The target is a SnoaL-like domain-containing protein: MTTLTITKSAPPEWLLAFWKEIDDKTFGKGFDCFVEDATCRLGVAEWNGRETIRENLRAFIDTGFTAHHDVVEYWDGGLLKIFRGIVTMKPNDSSKPTVKPTMTHFFYMDEGEPSKVRSWIGSVGPVQF

The starting design is a 91-residue minibinder: SKVRIVLGGDLDFVDSPDFFFLHAEERGDITLFFLASFEPDEDGRYPVAVFAFQGDTLYVFAYSAPEDEITDEFYEEVIEEVEELIEELEQ

Here is the predicted structure of the unmutated complex.
């Protein structure tokens, strides 16, 4: 049996900055946390390339809601970083309810450039998926 | 709290960027995520990493199965085994 020690800690500043840019709809330098050819699998979506990830997230958010990401739990396993929390999604259409699903995200860091993300796997509302 | 115990088989593949989301489920106070590799091993079995979150503890287990055996029954069998292993570790 092989074991991997993963330490729970406070979310790092770069992670919070990344989500804040998404929440503020700025989609700026917070995406520098990805390597250029990073991949993202978010639910059924598959995006290849940092710029593709940026543009598709922006397009998705622009479809008609405001998001706020609260990172509650963070586990740092070195090349694997895991975080969970709550995303509050408020539709622009005031006749539709605000929802607060849980989120879980896996960031696999790049072996050659370990400060940057190589692969992002994310899930929103895992029991409802 | 700190995660101090991660259990499972060979976890080297867990750091690979070639994983995708397969399945998620809640069982009591345990939340489980199944991530699968795109690439089978030499025996035609797909690696599956199972992340089990319980309170402040994260358990990681390594499984593998042929593609046609990755079914709802597989998820149920793995979850039951994970629950038993976690209970034993809490002893």
């Amino acid at each position: 049996m092989t074991t991997l020690t993963i330490t729970k800690s406070a979310p790092p500043e770069w992670l919070l900055a990344f989500w804040k840019e998404i929440d503020d709809k700025t989609f700026g330098k917070g995406f520098d946390c990805f390597v250029e050819d990073a991949t993202c699998r978010l639910g059924v979506a598959e995006w290849n390339g940092r710029e593709t990830i940026r543009e598709n997230l922006r397009a998705f958010i622009d479809t008609g809601f405001t998001a706020h990401h609260d990172v509650v739990e963070y586990w740092d396993g070195g090349l694997l970083k895991i975080f969970r929390g709550i995303v509050t999604m408020k539709p622009n259409d005031s006749s539709k309810p605000t929802v607060k699903p849980t989120m879980t995200h896996f960031f696999y860091m790049d072996e050659g450039e370990p400060s940057k993300v190589r692969s992002w796997i994310g899930s929103v509302g895992p029991v409802q998926f | 709290s700190k995660v101090r115990i991660v259990l499972g088989g060979d976890l080297d593949f867990v750091d690979s960027p070639d994983f995708f989301f397969l399945h998620a489920e809640e069982r009591g106070d345990i939340t489980l995520f199944f991530l699968a590799s795109f690439e089978p091993d030499e025996d035609g079995r797909y690696p599956v990493a199972v992340f089990a979150f319980q309170g402040d503890t994260l358990y990681v287990f390594a499984y593998s199965a042929p593609e046609d055996e990755i079914t709802d029954e597989f998820y149920e069998e793995v979850i039951e085994e994970v629950e038993e292993l976690i209970e034993e570790l809490e002893q």

The site lies mostly on the target's β-strands, where W75, L80, I82, F106, Y108 and I121 offer nonpolar surface among the polar or charged R41, E73, R84, T104, R118, S119 and S123. Target loops add T2, L4, I6, K8 and L79. Every structure here is computed, and every statement about binding rests on a prediction rather than a measurement. Each variant mutates the current lead, which at first is the starting binder.

## Variant 1: F51I + F53E

On binder strand 4, F51 rests on target L80, I82 and F106, and F53 on target W75, I82 and R84. What happens when isoleucine and glutamate replace these rings?

Result: A large predicted loss, with no reliable pose for the complex. Shrinking one side chain and bringing a charge to largely nonpolar surface could both hurt, but their effects cannot be separated. The start remains the current lead.

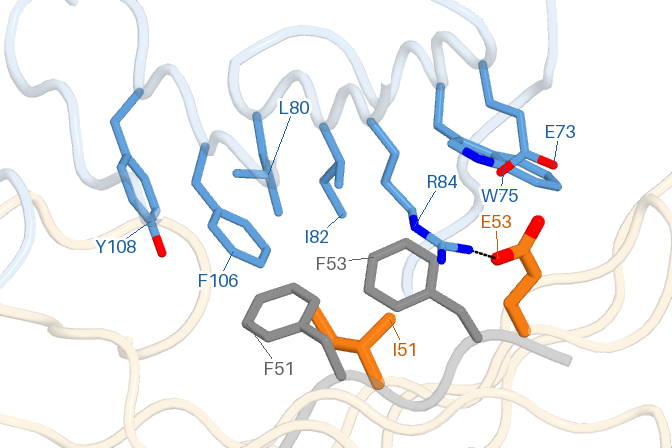
F51I + F53E beside target W75, L80, I82, R84 and F106, with old side chains gray, new ones orange and target residues blue. Throughout, dashed lines are the polar contacts of just the one model drawn; the description keeps to bonds found in a majority of the models.

## Variant 2: L35F

L35, on binder strand 3, sits against target F106 and I121. How does a larger, aromatic side chain fare there?

Result: The mutation brings a predicted loss and is dropped. The binder can no longer be placed with confidence, perhaps because a rigid ring does not fit the space that leucine fills.

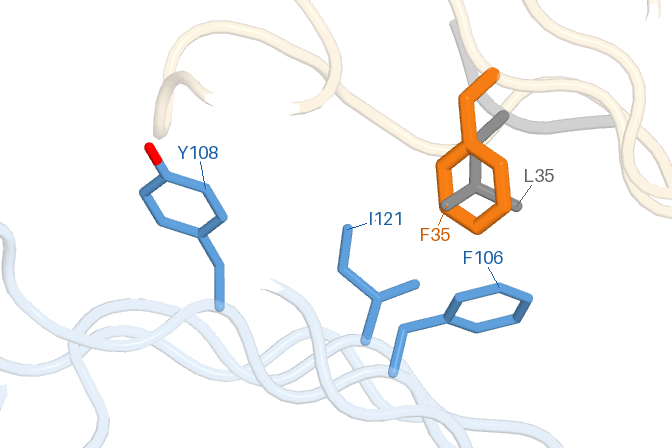
L35F with target F106, Y108 and I121.

## Variant 3: K2G

K2 lies in the binder's opening loop and has no consistent partner on the target. Does removing its side chain matter?

Result: Predicted binding is essentially unchanged, and the current lead keeps K2. Glycine only grazes target I6, so neither residue appears to contribute much directly.

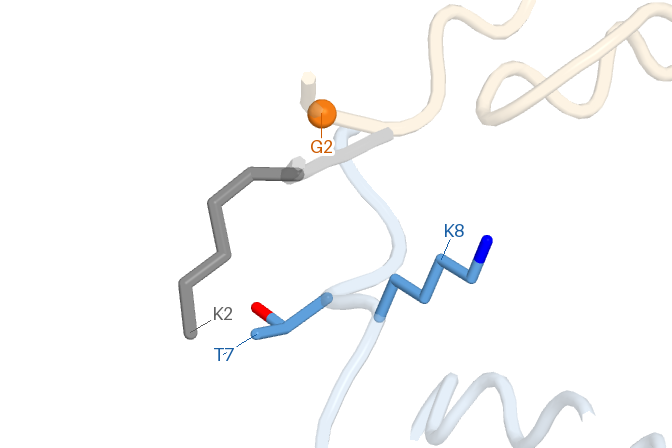
K2G near target T7 and K8.

## Variant 4: F19V

On binder strand 2, F19 brushes target R41, Y108 and I121. What follows from trading its ring for a small, branched valine?

Result: A large predicted gain makes this the current lead. V19 settles against target Y108 and binder V14 meets target L4, although binder P17 loses its backbone hydrogen bond to target S119. The compact side chain probably lets this region seat better.

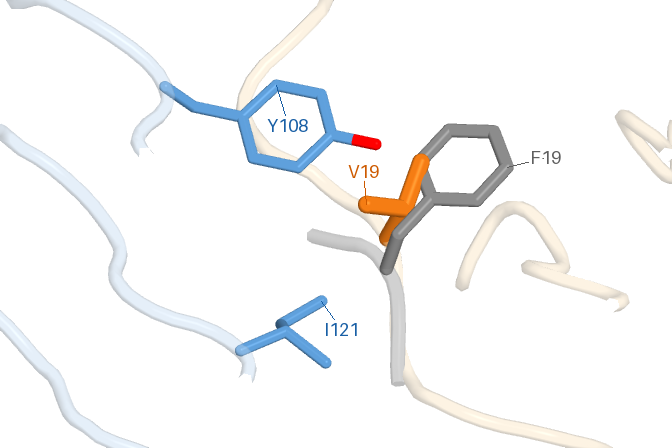
F19V with target Y108 and I121.

## Variant 5: K2N

Binder K2 still makes no lasting contact with the target. What does a neutral, polar asparagine do in its place?

Result: There is a predicted gain, and K2N joins F19V in the current lead. N2 has no regular partner either, but binder A24 now meets target V127, binder F53 reaches target F106, and binder D56 forms a backbone hydrogen bond with target K8. The effect seems indirect, and the contacts do not reveal its cause.

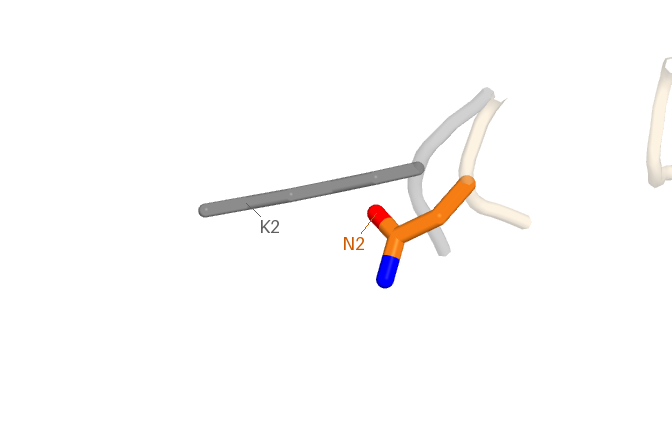
K2N, with no target residue near enough to be shown.

## Variant 6: S1G + V14P

In the binder's loops, S1 skims target K8 and V14 leans on target L4. How do a flexible glycine and a rigid proline compare?

Result: The pair is rejected after a large predicted loss. G1 still skims target K8, while P14 leaves target L4 and only brushes target Y108. Binder D15, A24 and F33 lose contact with target L79, V127 and S123, respectively. Proline may reshape the loop, though neither mutation is tested alone.

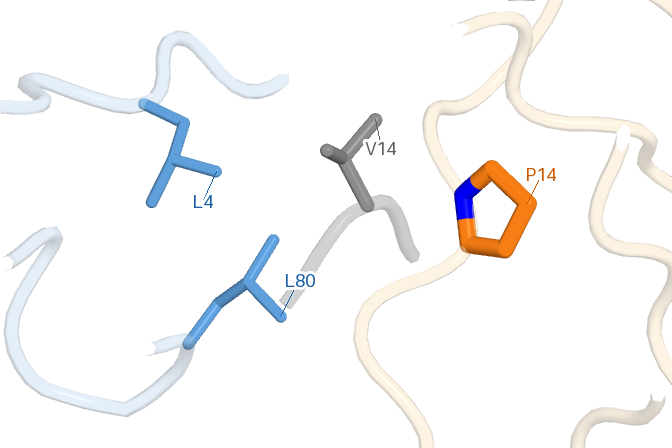
V14P with target L4 and L80.

## Variant 7: L11I + A24E

In the current lead, loop residue L11 has no stable target contact, and A24 on strand 2 touches target V127. What comes of moving the branch in one side chain and making the other acidic?

Result: Together they give a predicted gain, and both enter the current lead. I11 lies against target L4, and E24 hydrogen-bonds to target S123. Added nonpolar contact and a partner for the serine hydroxyl are both plausible benefits, but this variant cannot assign the credit.

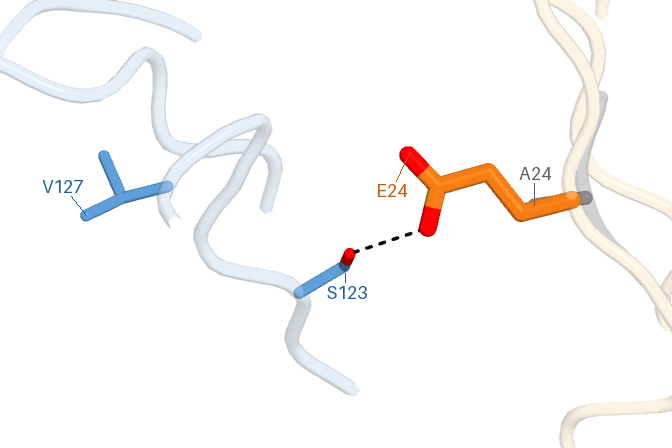
A24E with target S123 and V127.

## Variant 8: F33Q

F33, on binder strand 3, covers target T104, F106 and S123. With two hydroxyl groups in that patch, how does polar glutamine do?

Result: A large predicted loss leaves F33 in place. Q33 hydrogen-bonds to target T104 and still contacts target T104 and F106, but no longer S123, and binder D56 loses its backbone hydrogen bond to target K8. The new bond apparently cannot replace a broad aromatic face.

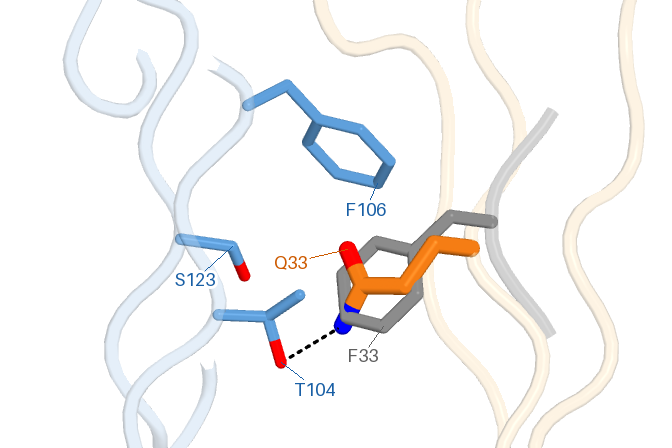
F33Q with target T104, F106 and S123.

## Variant 9: F33L

The same binder ring spans target T104, F106 and S123. What if its replacement is nonpolar but smaller?

Result: Leucine also shows a predicted loss, milder than glutamine's, and is set aside. L33 keeps target T104 and F106 but misses S123. This suggests that both the nonpolar character and the reach of phenylalanine count.

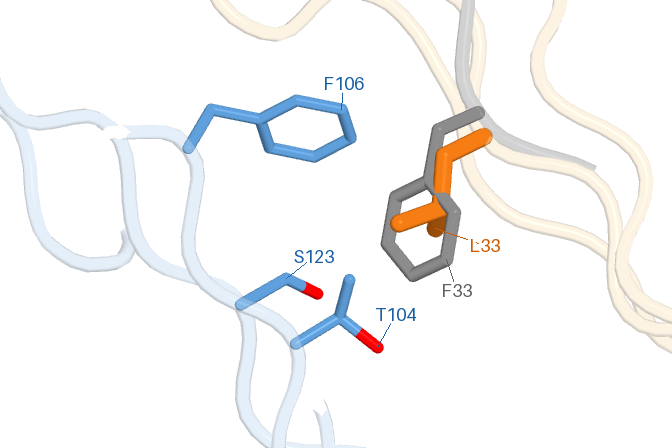
F33L with target T104, F106 and S123.

## Variant 10: E26Q

E26, on binder strand 2, has no persistent contact with the target. What is the effect of removing its charge while keeping its shape?

Result: The prediction holds about level, so E26 stays. Q26 finds no regular partner either. The salt bridge between binder D56 and target K8 disappears, hinting that this bridge alone is not decisive.

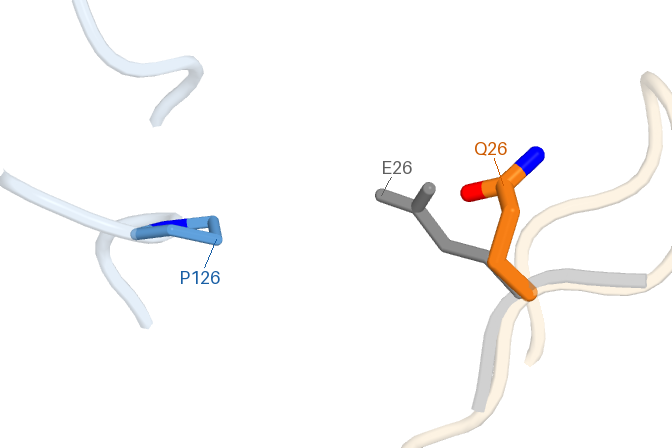
E26Q near target P126.

## Variant 11: F21Y + E24N

Along binder strand 2, F21 lightly touches target I121 and E24 hydrogen-bonds to target S123. How does the design respond to a hydroxyl on the ring and a shorter, neutral residue at 24?

Result: The predicted loss is large, and neither mutation is kept. Y21 remains in light contact with target I121, while N24 only grazes target S123. Binder P17 also comes off target Y108. The added hydroxyl may be poorly accommodated, or asparagine may suit the strand badly; the missing hydrogen bond need not be the cause.

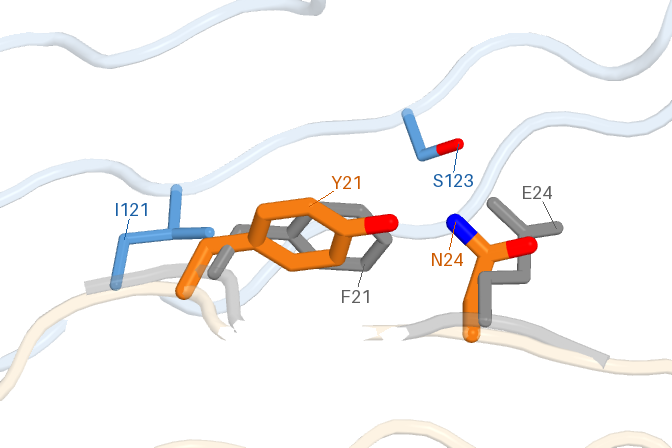
F21Y + E24N with target I121 and S123.

## Variant 12: V19L

Binder V19 sits against target Y108. What does one more carbon do here?

Result: It brings a predicted loss, so valine stays. L19 still meets target Y108, but binder P17 no longer does. Binder V14 gains a backbone hydrogen bond to that tyrosine, and binder L58 reaches target I6. Since valine is favored over both leucine and phenylalanine, a short, β-branched side chain probably fits this strand position best.

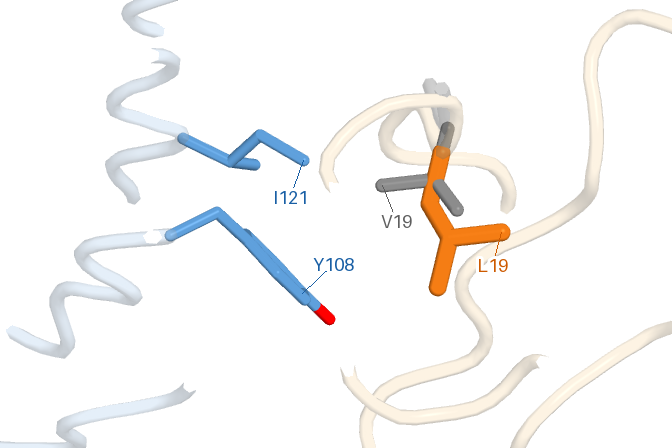
V19L with target Y108 and I121.

## Variant 13: L58F

L58, on binder strand 5, rests on target W75. How does phenylalanine fare next to that tryptophan?

Result: A large predicted loss rules it out. F58 reaches target I6 and I82 as well as W75, but binder V3 and I5 lose their hold on target I6 and L4, respectively. The ring seems to make its contacts at the expense of binder strand 1.

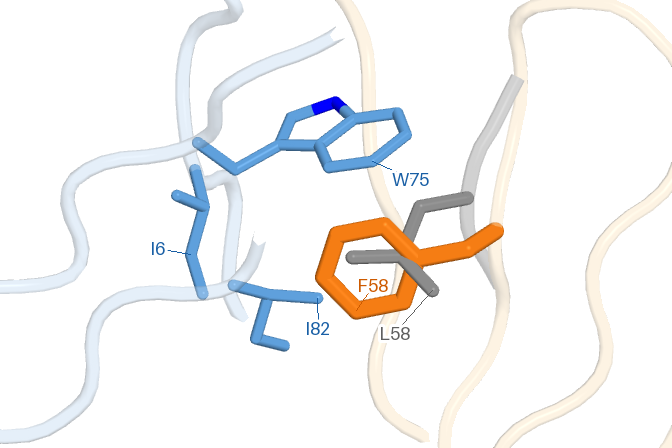
L58F with target I6, W75 and I82.

## Variant 14: F53Y

In the current lead, F53 nestles among target W75, I82, R84, T104 and F106. What difference does a hydroxyl at its tip make?

Result: That small addition causes a large predicted loss and is discarded. Of those target partners, Y53 retains only W75 and R84. Binder I11 picks up target T2, but binder D15 leaves target L79 and binder D56 loses its backbone hydrogen bond to target K8. The hydroxyl likely lacks room or is costly to bury.

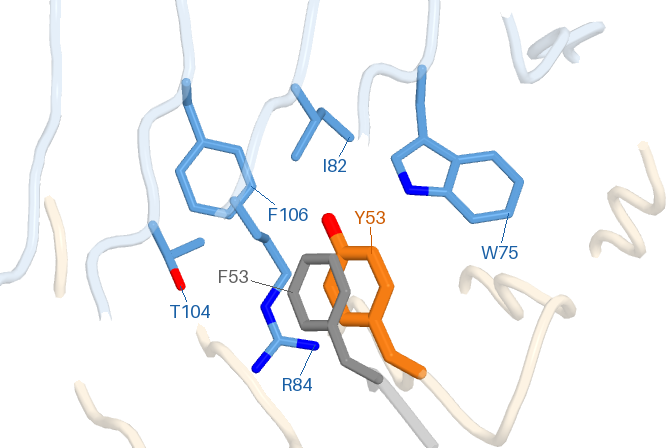
F53Y among target W75, I82, R84, T104 and F106.

## Variant 15: E24K

Binder E24 forms a hydrogen bond with target S123. What happens when its charge is reversed?

Result: No appreciable change is predicted, and the current lead retains E24. K24 merely skims target S123 and G125. Neither the hydrogen bond nor the negative charge looks essential, which raises the possibility that L11I supplies the gain in variant 7.

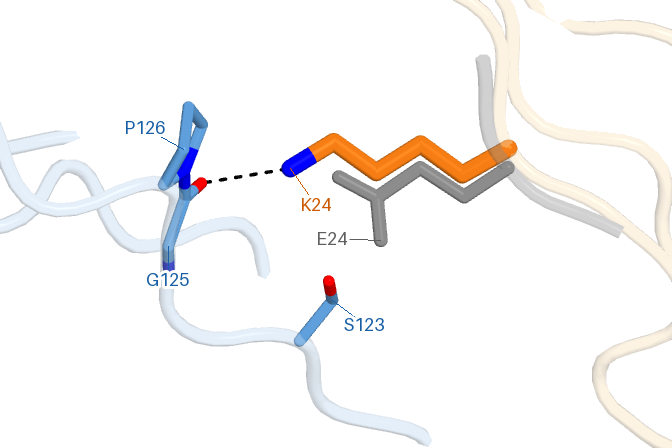
E24K near target S123, G125 and P126.

## Variant 16: F53M + L58R

Binder F53 and L58 share target W75, and F53 also contacts target I82, R84, T104 and F106. Can flexible methionine and positively charged arginine take over?

Result: The variant shows a large predicted loss, yields no dependable pose and is dropped. Removing the ring and placing a charge beside it may disrupt the nonpolar cluster, though the share of each mutation is unknown.

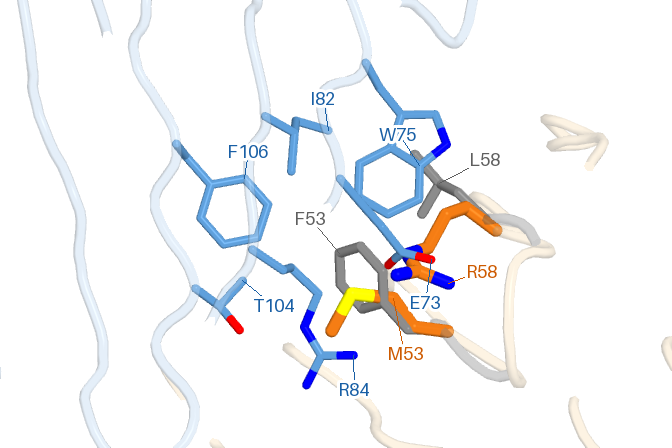
F53M + L58R laid onto the earlier design's pose, with target E73, W75, I82, R84, T104 and F106.

## Variant 17: V3G + F33N

V3, on binder strand 1, touches target I6, while binder F33 lies over target T104, F106 and S123. What happens when both become smaller?

Result: The pose shifts with a large predicted loss, and the current lead stands. G3 has no stable contact, and N33 keeps only target F106. Binder F21 and T31 find target S123 and R84, respectively, but binder I5 and V14 leave target L4, and binder D56 loses its backbone hydrogen bond to target K8. Removing nonpolar bulk in both places probably lets the binder slide.

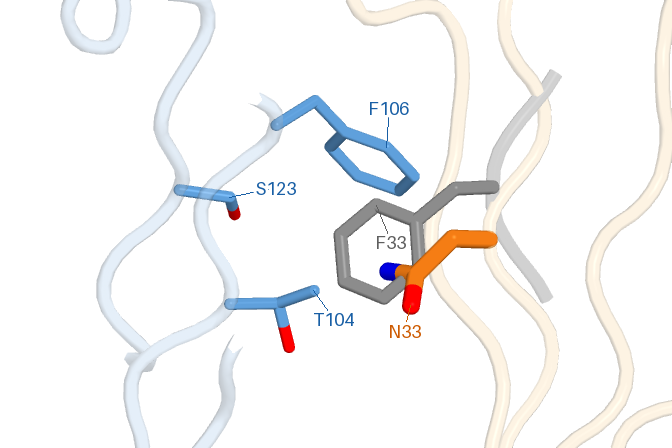
F33N with target T104, F106 and S123.

## Variant 18: D56R

Binder loop residue D56 holds target K8 through a salt bridge and a backbone hydrogen bond. With acidic target E73 also nearby, how does arginine do?

Result: A predicted loss keeps aspartate in place. R56 lies against target E73 and forms a salt bridge with it, but also brings positive charge close to target K8. Binder F21 gains target R41 and I121, while binder P17 and F38 lose target Y108 and R41, respectively. Repulsion and the lost links to the lysine may outweigh the new pairing.

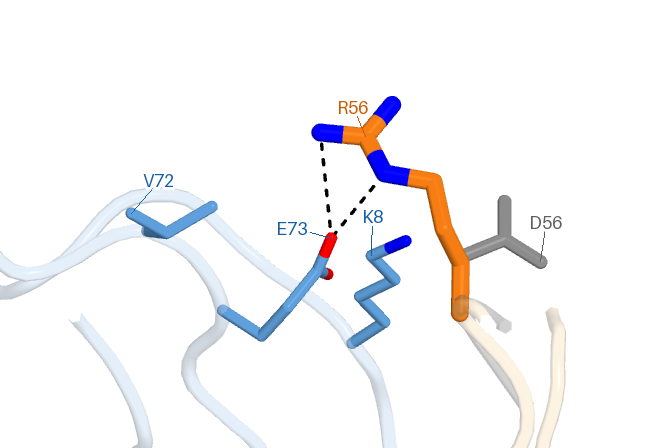
D56R with target K8, V72 and E73.

## Variant 19: D56H + L58I

Binder D56 pairs with target K8, and binder L58 leans on target W75. What do histidine and isoleucine offer in their places?

Result: The outcome is a large predicted loss, and neither is carried forward. H56 hydrogen-bonds to target K8 and E73, and I58 contacts target W75 and I82. Binder V6 also meets target M1, and the backbones of binder L7 and target T2 form a hydrogen bond. The salt bridge is gone, but the contacts do not readily explain so large a drop.

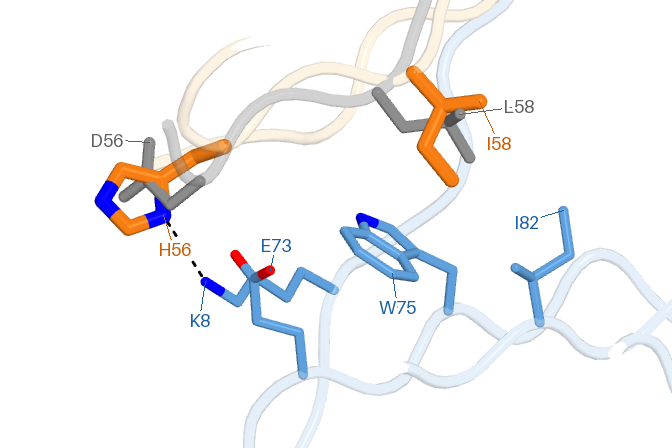
D56H + L58I with target K8, E73, W75 and I82.

## The final design and what the target favors

The best design overall carries K2N + L11I + F19V + A24E, with a large predicted gain over the start and a confidently modelled interface: SNVRIVLGGDIDFVDSPDVFFLHEEERGDITLFFLASFEPDEDGRYPVAVFAFQGDTLYVFAYSAPEDEITDEFYEEVIEEVEELIEELEQ

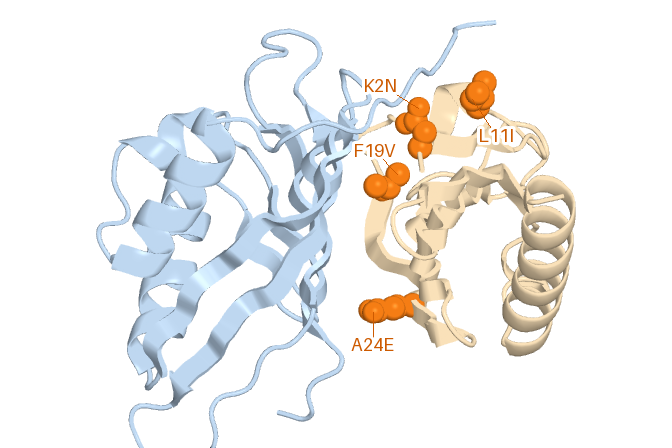
The whole final complex, with the target pale blue, the binder pale orange and the side chains that differ from the start as orange spheres.

The predictions favor a nonpolar binder sheet closely fitted to the target's strands. Phenylalanine is preferred at binder position 33, over target T104 and F106, and at 53, among target W75, I82 and R84. Binder F51 covers target L80, I82 and F106, though it is never mutated alone. Leucine suits binder positions 35 and 58, and compact valine suits 19, against target Y108.

Around this core, the favored design lays binder V3 on target I6, and binder I5, I11 and V14 on target L4. Aspartate is preferred at binder position 56, facing target K8, and asparagine at binder position 2, for no evident structural reason. Binder positions 24 and 26 tolerate the charge changes made there singly.

The predictions argue against polar groups in place of the core phenylalanines, rings at binder positions 19, 35 and 58, and positive charge at binder position 56. Above all, they favor side chains that fit without displacing their neighbors.